The starting design is a 70-residue minibinder that lays a four-stranded sheet against strands and loops of its target, eukaryotic translation initiation factor 5A.

Target sequence: MSDEEHHFESKADAGASKTFPQQAGTIRKNGYIVIKNRPCKVMEVSTSKTGKHGHAKCHFVGIDIFNGKKLEDIVPSSHNCDVPHVNRTDYQLIDISEDGFVSLLTETGNTKDDLRLPTDENLLSQIKDGFAEGKDLVVSVMSAMGEERICSLKDIGPKN

Starting binder sequence: RRPFEFFAFTREGYRVAIAVRRLGPGRYRVYVLLQDERGEIHWLAVTIDDPNLERVVERAFEAMVERIRQ

Predicted starting complex, target first:
């Protein structure tokens, strides 16, 4: 009796973990942490201990990496926190549409058309101005916990 | 009308993707992505002045292949 056909698993089941556990006391500034189900970059960490025999607690101040909102949490130093898998992928910028979407050339030889221009004004201006000047632009796309955005611009495209 | 065109094909054992951005009449910025037989990805950008889009794509592919041989 073979189970191979009955065990065709979706990729979501096999790789569904969007986070990994990490002890709170080991999470540092500029690392990542999940707060209120949001992927956050750690901006501040402070540790306090109550009483002579009290356990240390970590106070995290994070910024949601997608919406920019400040979130905080206090977790015992010995407890596990969820840490998001944060990925960055580079794409060649090939078009900016009238409605503020971009077209990106993927490393798999396809186009990715579902992202908007970033809301950060400096980054937005650099992308729009560089594209209008005919520059070869590579954008970095940050992804975590099912969300994506353009997070930075590299000035160097393909070399001639 | 969209400002770019996209071409995907296999040629000479390479998997090729070419995005063509129009800069003006007969003037194109062409982005070439090529996966070679070993699976390595190569990419190149080149500006081509040619009113014939099919020839633009051919010239861009040829430029990429020449780059790889170096």
């Amino acid at each position: 009796m073979s189970d191979e056909e009955h065990h065709f698993e979706s990729k979501a089941d096999a790789g569904a973990s969007k986070t990994f556990p990490q002890q709170a006391g080991t999470i540092r500034k500029n690392g990542y942490i999940v707060i209120k189900n949001r992927p956050c970059k750690v901006m501040e960490v402070s540790t306090s201990k109550t009483g002579k025999h009290g356990h240390a607690k970590c106070h995290f101040v994070g910024i949601d990496i997608f919406n920019g909102k400040k979130l905080e949490d206090i977790v015992p130093s010995s407890h596990n926190c969820d840490v998001p898998h944060v990925n960055r992928t580079d794409y060649q910028l090939i078009d900016i549409s009238e409605d503020g979407f971009v077209s990106l050339l993927t490393e798999t030889g396809n186009t990715k058309d579902d992202l908007r221009l970033p809301t950060d004004e400096n980054l937005l201006s650099q992308i729009k101005d560089g594209f209008a000047e005919g520059k070869d632009l590579v954008v970095s796309v940050m992804s975590a916990m099912g969300e994506e955005r353009i997070c930075s611009l590299k000035d160097i495209g393909p070399k001639n | 009308r969209r400002p770019f065109e996209f071409f995907a094909f296999t040629r000479e054992g390479y998997r090729v993707a070419i995005a063509v951005r129009r800069l003006g009449p007969g003037r194109y910025r062409v982005y070439v992505l090529l996966q070679d037989e070993r699976g390595e990805i190569h990419w190149l950008a080149v500006t081509i002045d040619d009113p014939n889009l099919e020839r633009v794509v051919e010239r861009a592919f040829e430029a990429m292949v020449e780059r790889i041989r170096q």

At the centre, binder Tyr31 rests against target Gln92, Ile94 and Asp136. Binder Phe4 and Ala19 also meet target Ile94, while binder Leu33 lies against target Leu105 and Glu107. Every structure and every effect on binding described here is computed, not measured. Changes are always made in the binder, and each design is compared with the incumbent, the best design up to that point.

## Design 1: positions 2 and 6

Q: Binder Arg2 has no lasting contact with the target, while Phe6, on the first strand, touches target Asn110 and Thr111. What does Arg2Pro + Phe6Leu do?

A: Computed binding goes up, and this becomes the incumbent. Leu6 keeps the contact with target Thr111, and the binder shifts. Its Arg1 and Arg21 form salt bridges with target Asp95, and its Ala19 meets target Leu105, although its Pro3, Phe4 and Ala17 give up contacts. The new seating may explain the gain, which cannot be assigned to either change alone.

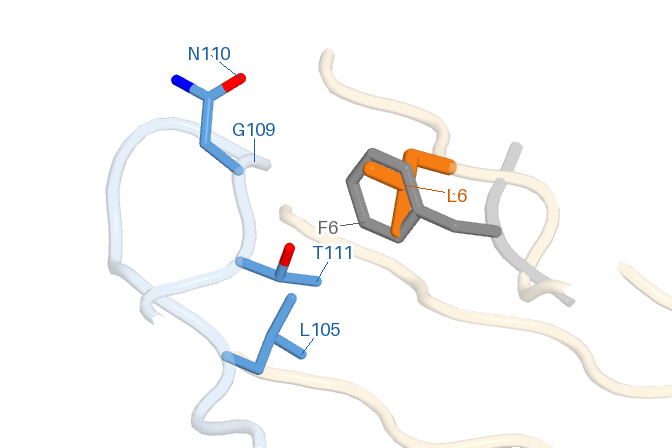
Phe6Leu beside target Leu105, Asn110 and Thr111, with the old side chain in gray, the new one in orange and target residues in blue. These views use one predicted model apiece and draw its polar contacts as dashes; the description keeps to bonds found in a majority of the models.

## Design 2: positions 19 and 35

Q: Binder Ala19, on the second strand, sits against target Leu105, and binder Gln35 grazes target Glu107. How does Ala19Ile + Gln35Asn fare?

A: It scores far below the incumbent and is dropped. The binder cannot be placed reliably, so its new contacts are unknown. Possibly a branched isoleucine does not fit the space that alanine's methyl group occupies.

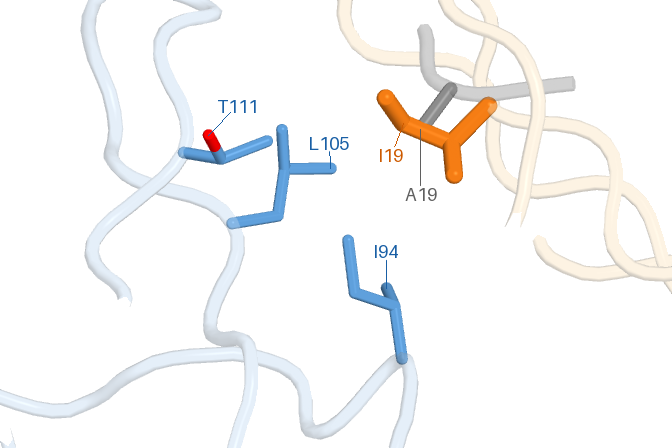
Ala19Ile with target Ile94, Leu105 and Thr111.

## Design 3: positions 19 and 33

Q: With binder Ala19 against target Leu105 and binder Leu33 against target Glu107, what follows from Ala19Tyr + Leu33Lys?

A: The pair is predicted to weaken binding greatly and is not kept. Again no dependable placement emerges. Crowding at position 19 would fit both this result and the previous one, but a charged lysine beside a hydrophobic patch could also be costly.

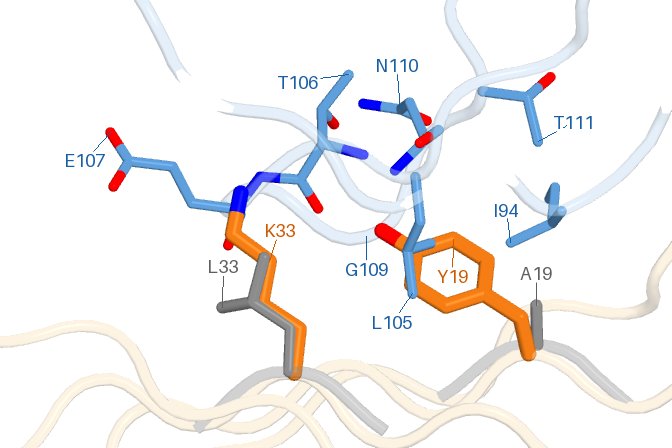
Ala19Tyr + Leu33Lys, overlaid on the earlier design's pose, near target Ile94, Leu105 and Glu107.

## Design 4: position 45

Q: Binder Ala45, on the fourth strand, touches target Asp136 and makes backbone hydrogen bonds to target Asp136 and Asn160. What is the effect of Ala45Met?

A: It scores above the incumbent and replaces it. Met45 keeps the bond and packing with target Asp136 but loses the bond to Asn160. Elsewhere, binder Arg1 and Arg21 settle against target Ser97 and Asp95 respectively, and binder Arg29 loses a hydrogen bond to target Gly134. The longer, flexible side chain may fill this edge better, though the contacts give no clear explanation.

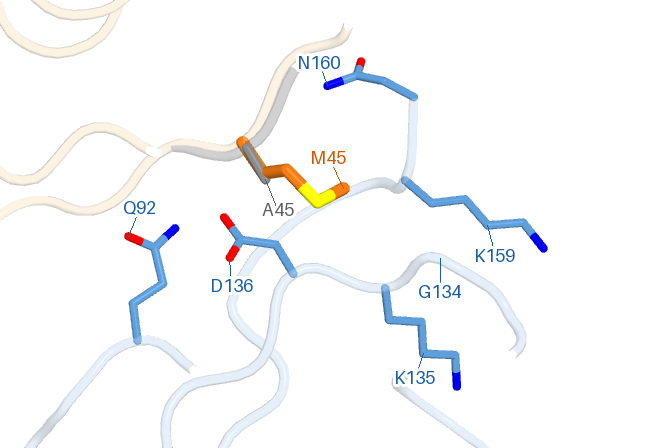
Ala45Met near target Asp136, Lys159 and Asn160.

## Design 5: position 68

Q: Ile68, in the binder's helix, makes no persistent target contact. Does Ile68Val matter?

A: Computed binding is essentially unchanged, so the incumbent stays. Val68 is also clear of the target, which probably explains the tolerance. Binder Arg1 loses its contact with target Ser97 at no evident cost.

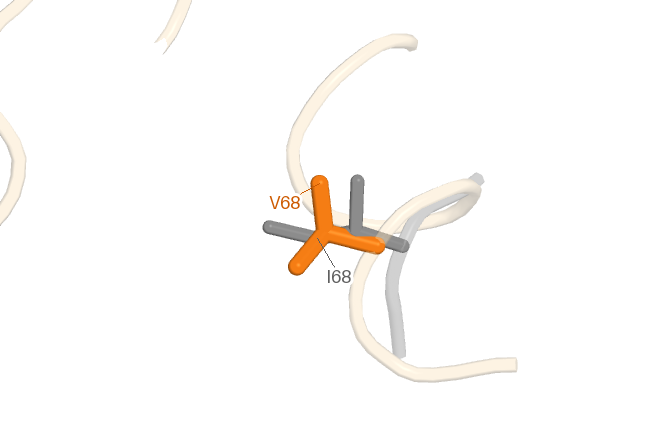
Ile68Val, with no target residue near enough to draw.

## Design 6: positions 7 and 35

Q: Binder Phe7 and Gln35 only brush target Gly109 and Glu107, respectively. What comes of Phe7Tyr + Gln35Leu?

A: The design scores about level with the incumbent and is not adopted. Both new side chains remain at the fringe, where their chemistry seems to count for little. Binder Arg67 comes near the similarly charged target Lys159, and binder Arg1 leaves target Ser97.

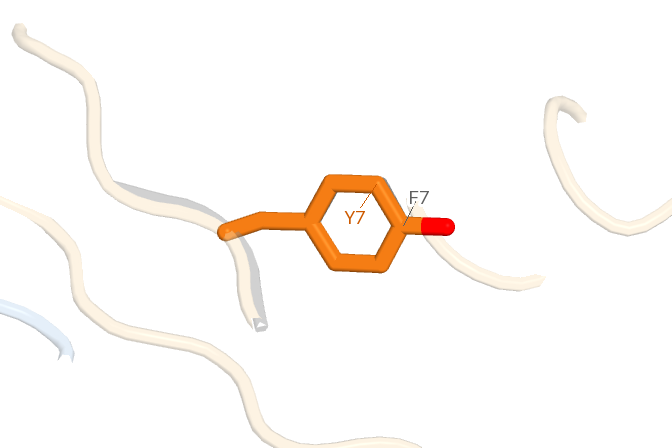
Phe7Tyr, with no target residue within drawing range.

## Design 7: position 31

Q: Binder Tyr31, on the third strand, lies across target Gln92 and Ile94. What happens with Tyr31Leu?

A: Computed binding goes down sharply, and tyrosine stays. The binder's position on the target becomes uncertain. Because this change comes alone, the loss belongs to position 31. Hydrophobicity is apparently not enough: the site probably needs tyrosine's broad, flat ring, and perhaps its hydroxyl.

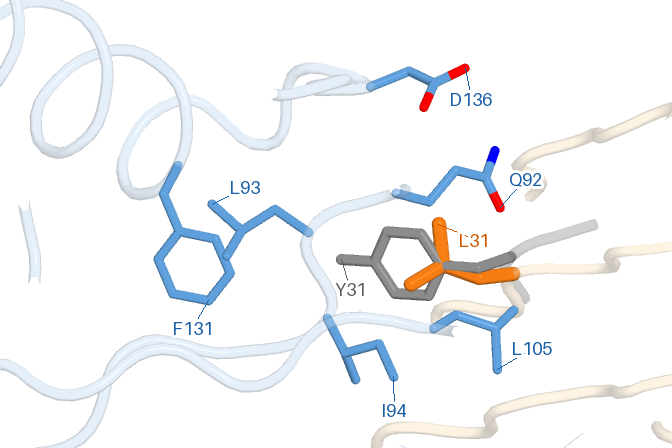
Tyr31Leu among target Gln92, Ile94, Leu105 and Asp136.

## Design 8: positions 31 and 41

Q: Binder Tyr31 covers target Gln92 and Ile94, while binder Ile41 just reaches target Glu107. How does Tyr31Ala + Ile41Tyr compare?

A: It is predicted to impair binding severely and is discarded. Tyr41 lies against target Glu107 and hydrogen bonds to it, but Ala31 only skims target Gln92, Ile94 and Leu105. A new bond at the edge seems unable to repay the loss of the central ring.

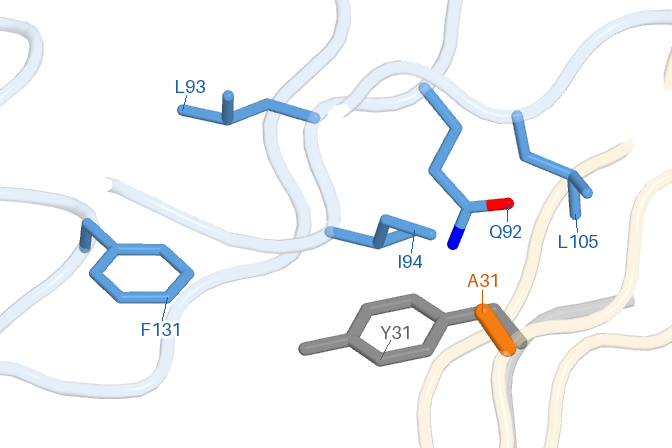
Tyr31Ala facing target Gln92, Ile94 and Leu105.

## Design 9: positions 18 and 21

Q: On the binder's second strand, Ile18 has no regular target contact, while Arg21 leans on target Asp95 and forms a salt bridge with it. What does Ile18Met + Arg21Leu do?

A: The pair is predicted to strengthen binding and is carried forward. Met18 lightly touches target Leu105, and Leu21 has no lasting partner on the target. Binder Arg1 leaves target Ser97 and forms a salt bridge with target Asp113, while binder Pro2 meets target Asp95. These new loop contacts may outweigh the lost bridge, though the separate effects of the changes are unknown.

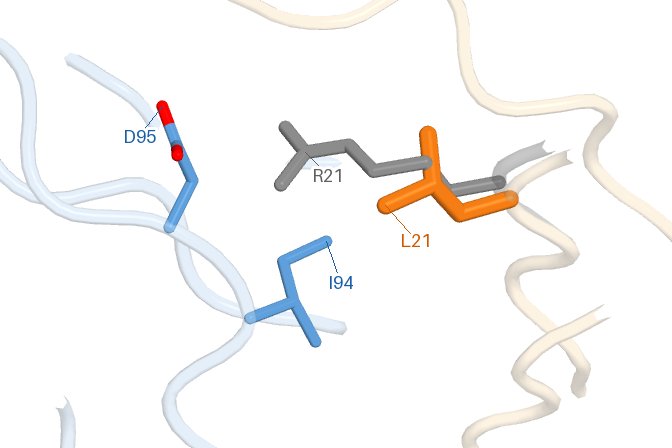
Arg21Leu near target Ile94 and Asp95.

## Design 10: position 17

Q: Binder Ala17 makes glancing contact with target Leu105, Thr106, Glu107 and Gly109. What is the result of Ala17Phe?

A: It scores below the incumbent, so alanine remains. Phe17 presses against target Thr108 and Gly109. This polar turn probably offers no pocket for a large hydrophobic ring, so closer contact need not mean a better fit.

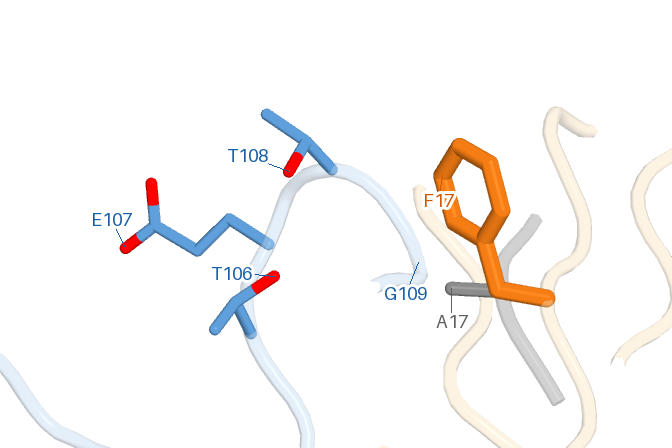
Ala17Phe beside target Thr106, Glu107, Thr108 and Gly109.

## Design 11: positions 1 and 32

Q: Binder Arg1 forms a salt bridge with target Asp113, and binder Val32 grazes target Gln92. Where does Arg1Thr + Val32Asn land?

A: Computed binding goes down, and neither change is kept. Thr1 loses the bridge and merely brushes target Asp95 and Ser103. Asn32 still grazes target Gln92, but binder Leu44 loses its backbone hydrogen bond to that residue. Either loss could matter, and asparagine generally suits a strand less well than valine does.

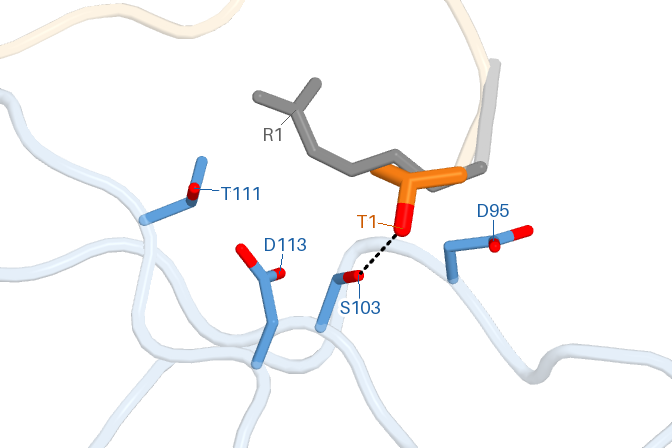
Arg1Thr with target Asp95, Ser103 and Asp113.

## Design 12: positions 18 and 45

Q: Binder Met18 skims target Leu105, while binder Met45 rests on target Asp136 and bonds to it through the backbone. What about Met18Asn + Met45Ser?

A: This design scores far below the incumbent and is set aside. Asn18 still skims target Leu105. Ser45 keeps the backbone bond and trades packing for a further hydrogen bond to target Asp136. Lost nonpolar bulk at either position is a plausible cause.

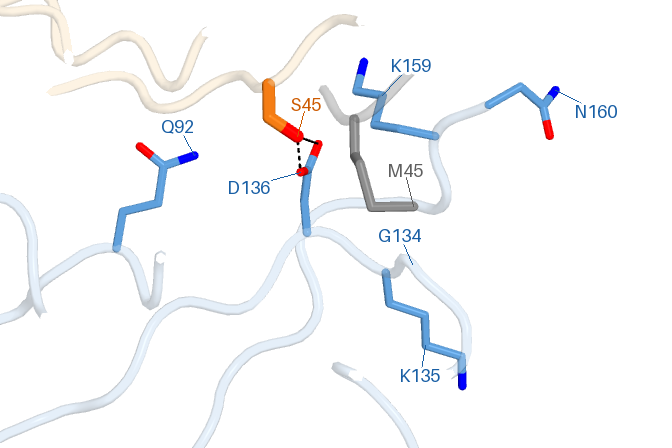
Met45Ser near target Gln92, Asp136 and Lys159.

## Design 13: positions 4 and 6

Q: Phe4, in the binder's opening loop, contacts target Ile94 and Asp95, and binder Leu6 contacts target Thr111. How does Phe4Trp + Leu6Met perform?

A: It is predicted to weaken binding greatly, and the incumbent stands. Trp4 extends to target Ser103 and Thr111, and Met6 to target Gly109 and Asn110. However, binder Arg1 loses its salt bridge, binder Pro2 leaves target Asp95, and binder Ala19 slides from target Leu105 to Ile94. The farther-reaching side chains may displace their neighbours from more useful contacts.

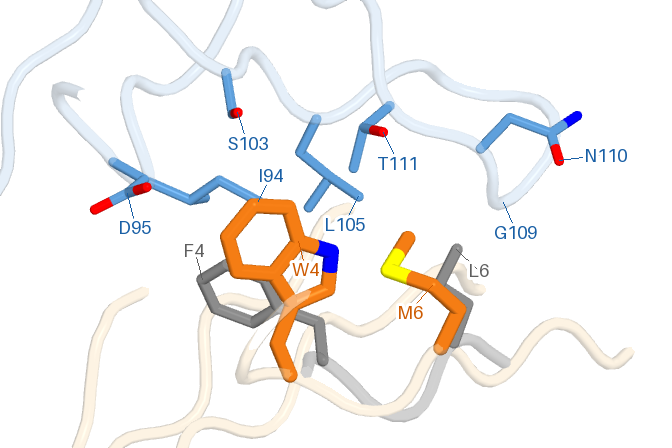
Phe4Trp + Leu6Met with target Ile94, Asp95, Ser103 and Thr111.

## Design 14: positions 7 and 18

Q: Binder Phe7 and Met18 make only faint contact with target Gly109 and Leu105, respectively. What does Phe7Tyr + Met18Tyr bring?

A: Computed binding goes down steeply, so the pair is dropped. The contacts stay the same and do not explain this. Since Phe7Tyr is tolerated in design 6, Met18Tyr is the likelier cause, perhaps through the binder's own packing.

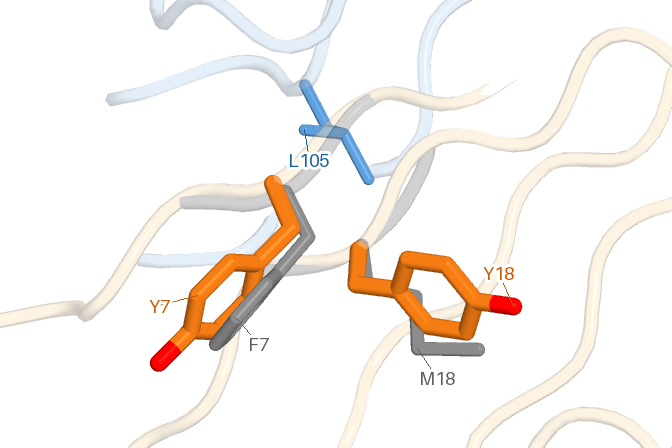
Phe7Tyr + Met18Tyr with target Leu105.

## Design 15: positions 31 and 67

Q: Binder Tyr31 sits on target Gln92 and Ile94, and Arg67, in the binder's helix, lies against target Lys159. What follows from Tyr31Gly + Arg67Glu?

A: The changes are predicted to impair binding severely and are not retained. Gly31 hardly reaches the target, and Glu67 brushes target Pro158 without pairing with Lys159. Binder Pro2, Leu6 and Ala19 lose contacts, while binder Phe4 and Leu21 gain some. As in designs 7 and 8, the missing ring is the probable main cause.

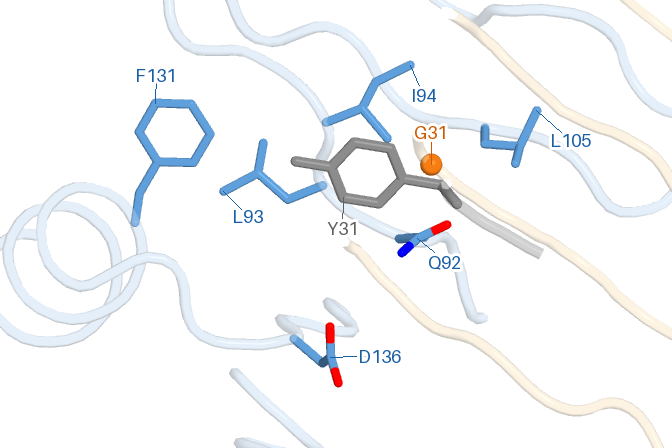
Tyr31Gly opposite target Gln92, Ile94 and Leu105.

## Design 16: positions 33 and 67

Q: Binder Leu33 meets target Glu107, and binder Arg67 meets target Lys159. How does Leu33Ile + Arg67Lys fare?

A: It scores roughly even with the incumbent, which stays. Ile33 contacts target Leu105, Thr106 and Glu107, binder Ala17 settles against target Glu107, and Lys67 loses touch with the target. Both changes preserve the side chain's character, so their effects may be small or may cancel.

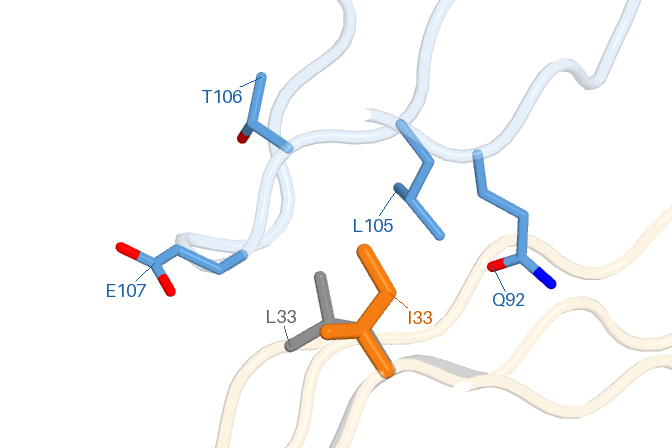
Leu33Ile beside target Leu105, Thr106 and Glu107.

## Design 17: position 44

Q: Binder Leu44 makes a backbone hydrogen bond to target Gln92 and rests against target Lys159. What is the effect of Leu44Asp?

A: Computed binding holds about steady, and leucine is retained. Asp44 keeps the backbone bond and forms a salt bridge with target Lys159, but it also sits near the negative target Asp136. Attraction and repulsion plausibly offset each other.

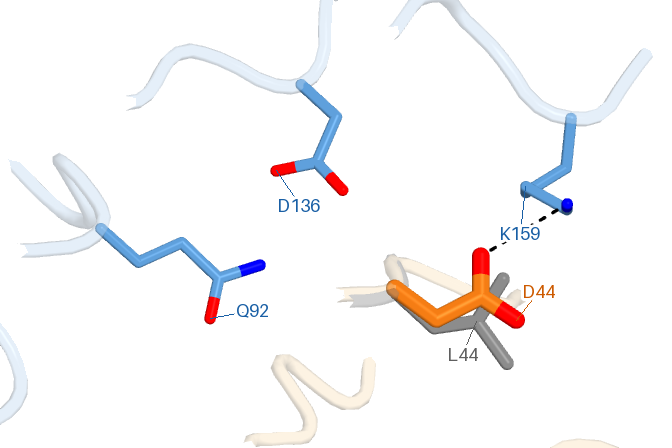
Leu44Asp with target Gln92, Asp136 and Lys159.

## The final design and what the target favors

The best overall is design 9, which carries Arg2Pro + Phe6Leu + Ile18Met + Arg21Leu + Ala45Met. It scores far above the starting design, and its interface is predicted with confidence.

Final binder sequence: RPPFELFAFTREGYRVAMAVLRLGPGRYRVYVLLQDERGEIHWLMVTIDDPNLERVVERAFEAMVERIRQ

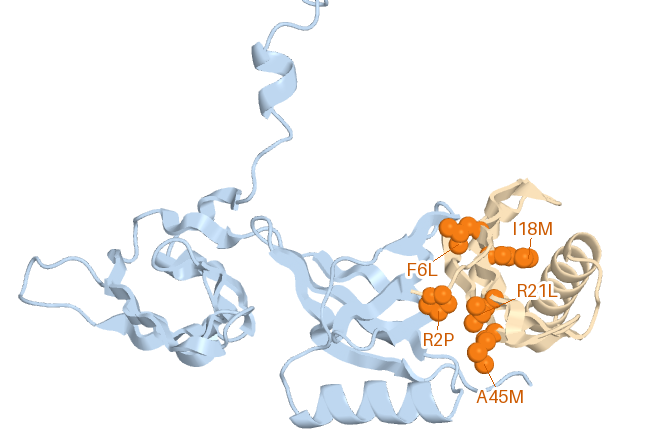
The whole final complex, with the target in pale blue, the binder in pale orange and side chains that differ from the start as orange spheres.

The predictions most clearly favor tyrosine at binder position 31, lying over target Gln92 and Ile94. Every design with a smaller residue there scores far below its incumbent. Around it, they favor nonpolar binder side chains of matching size: Phe4 on target Ile94 and Asp95, Leu6 on target Thr111, a small Ala19 on target Leu105, and leucine or isoleucine at position 33 by target Glu107.

At one edge, the favored binder pairs Arg1 with target Asp113 and sets Pro2 against target Asp95. At the other, its Trp43 covers target Asp90, Gln92, Val138 and Ile156, and its positions 44 and 45 make backbone hydrogen bonds to target Gln92 and Asp136. Methionine is preferred to alanine at 45, whereas 44 accepts leucine or aspartate.

The predictions disfavor removing the binder's Tyr31 ring or adding a ring at position 17. With less certainty, because the changes come in pairs, they also disfavor added bulk at binder positions 4 and 19, loss of the Arg1 charge, asparagine or tyrosine at 18, and serine at 45. Extra contacts alone do not reliably raise computed binding, especially when they come at the expense of the existing fit.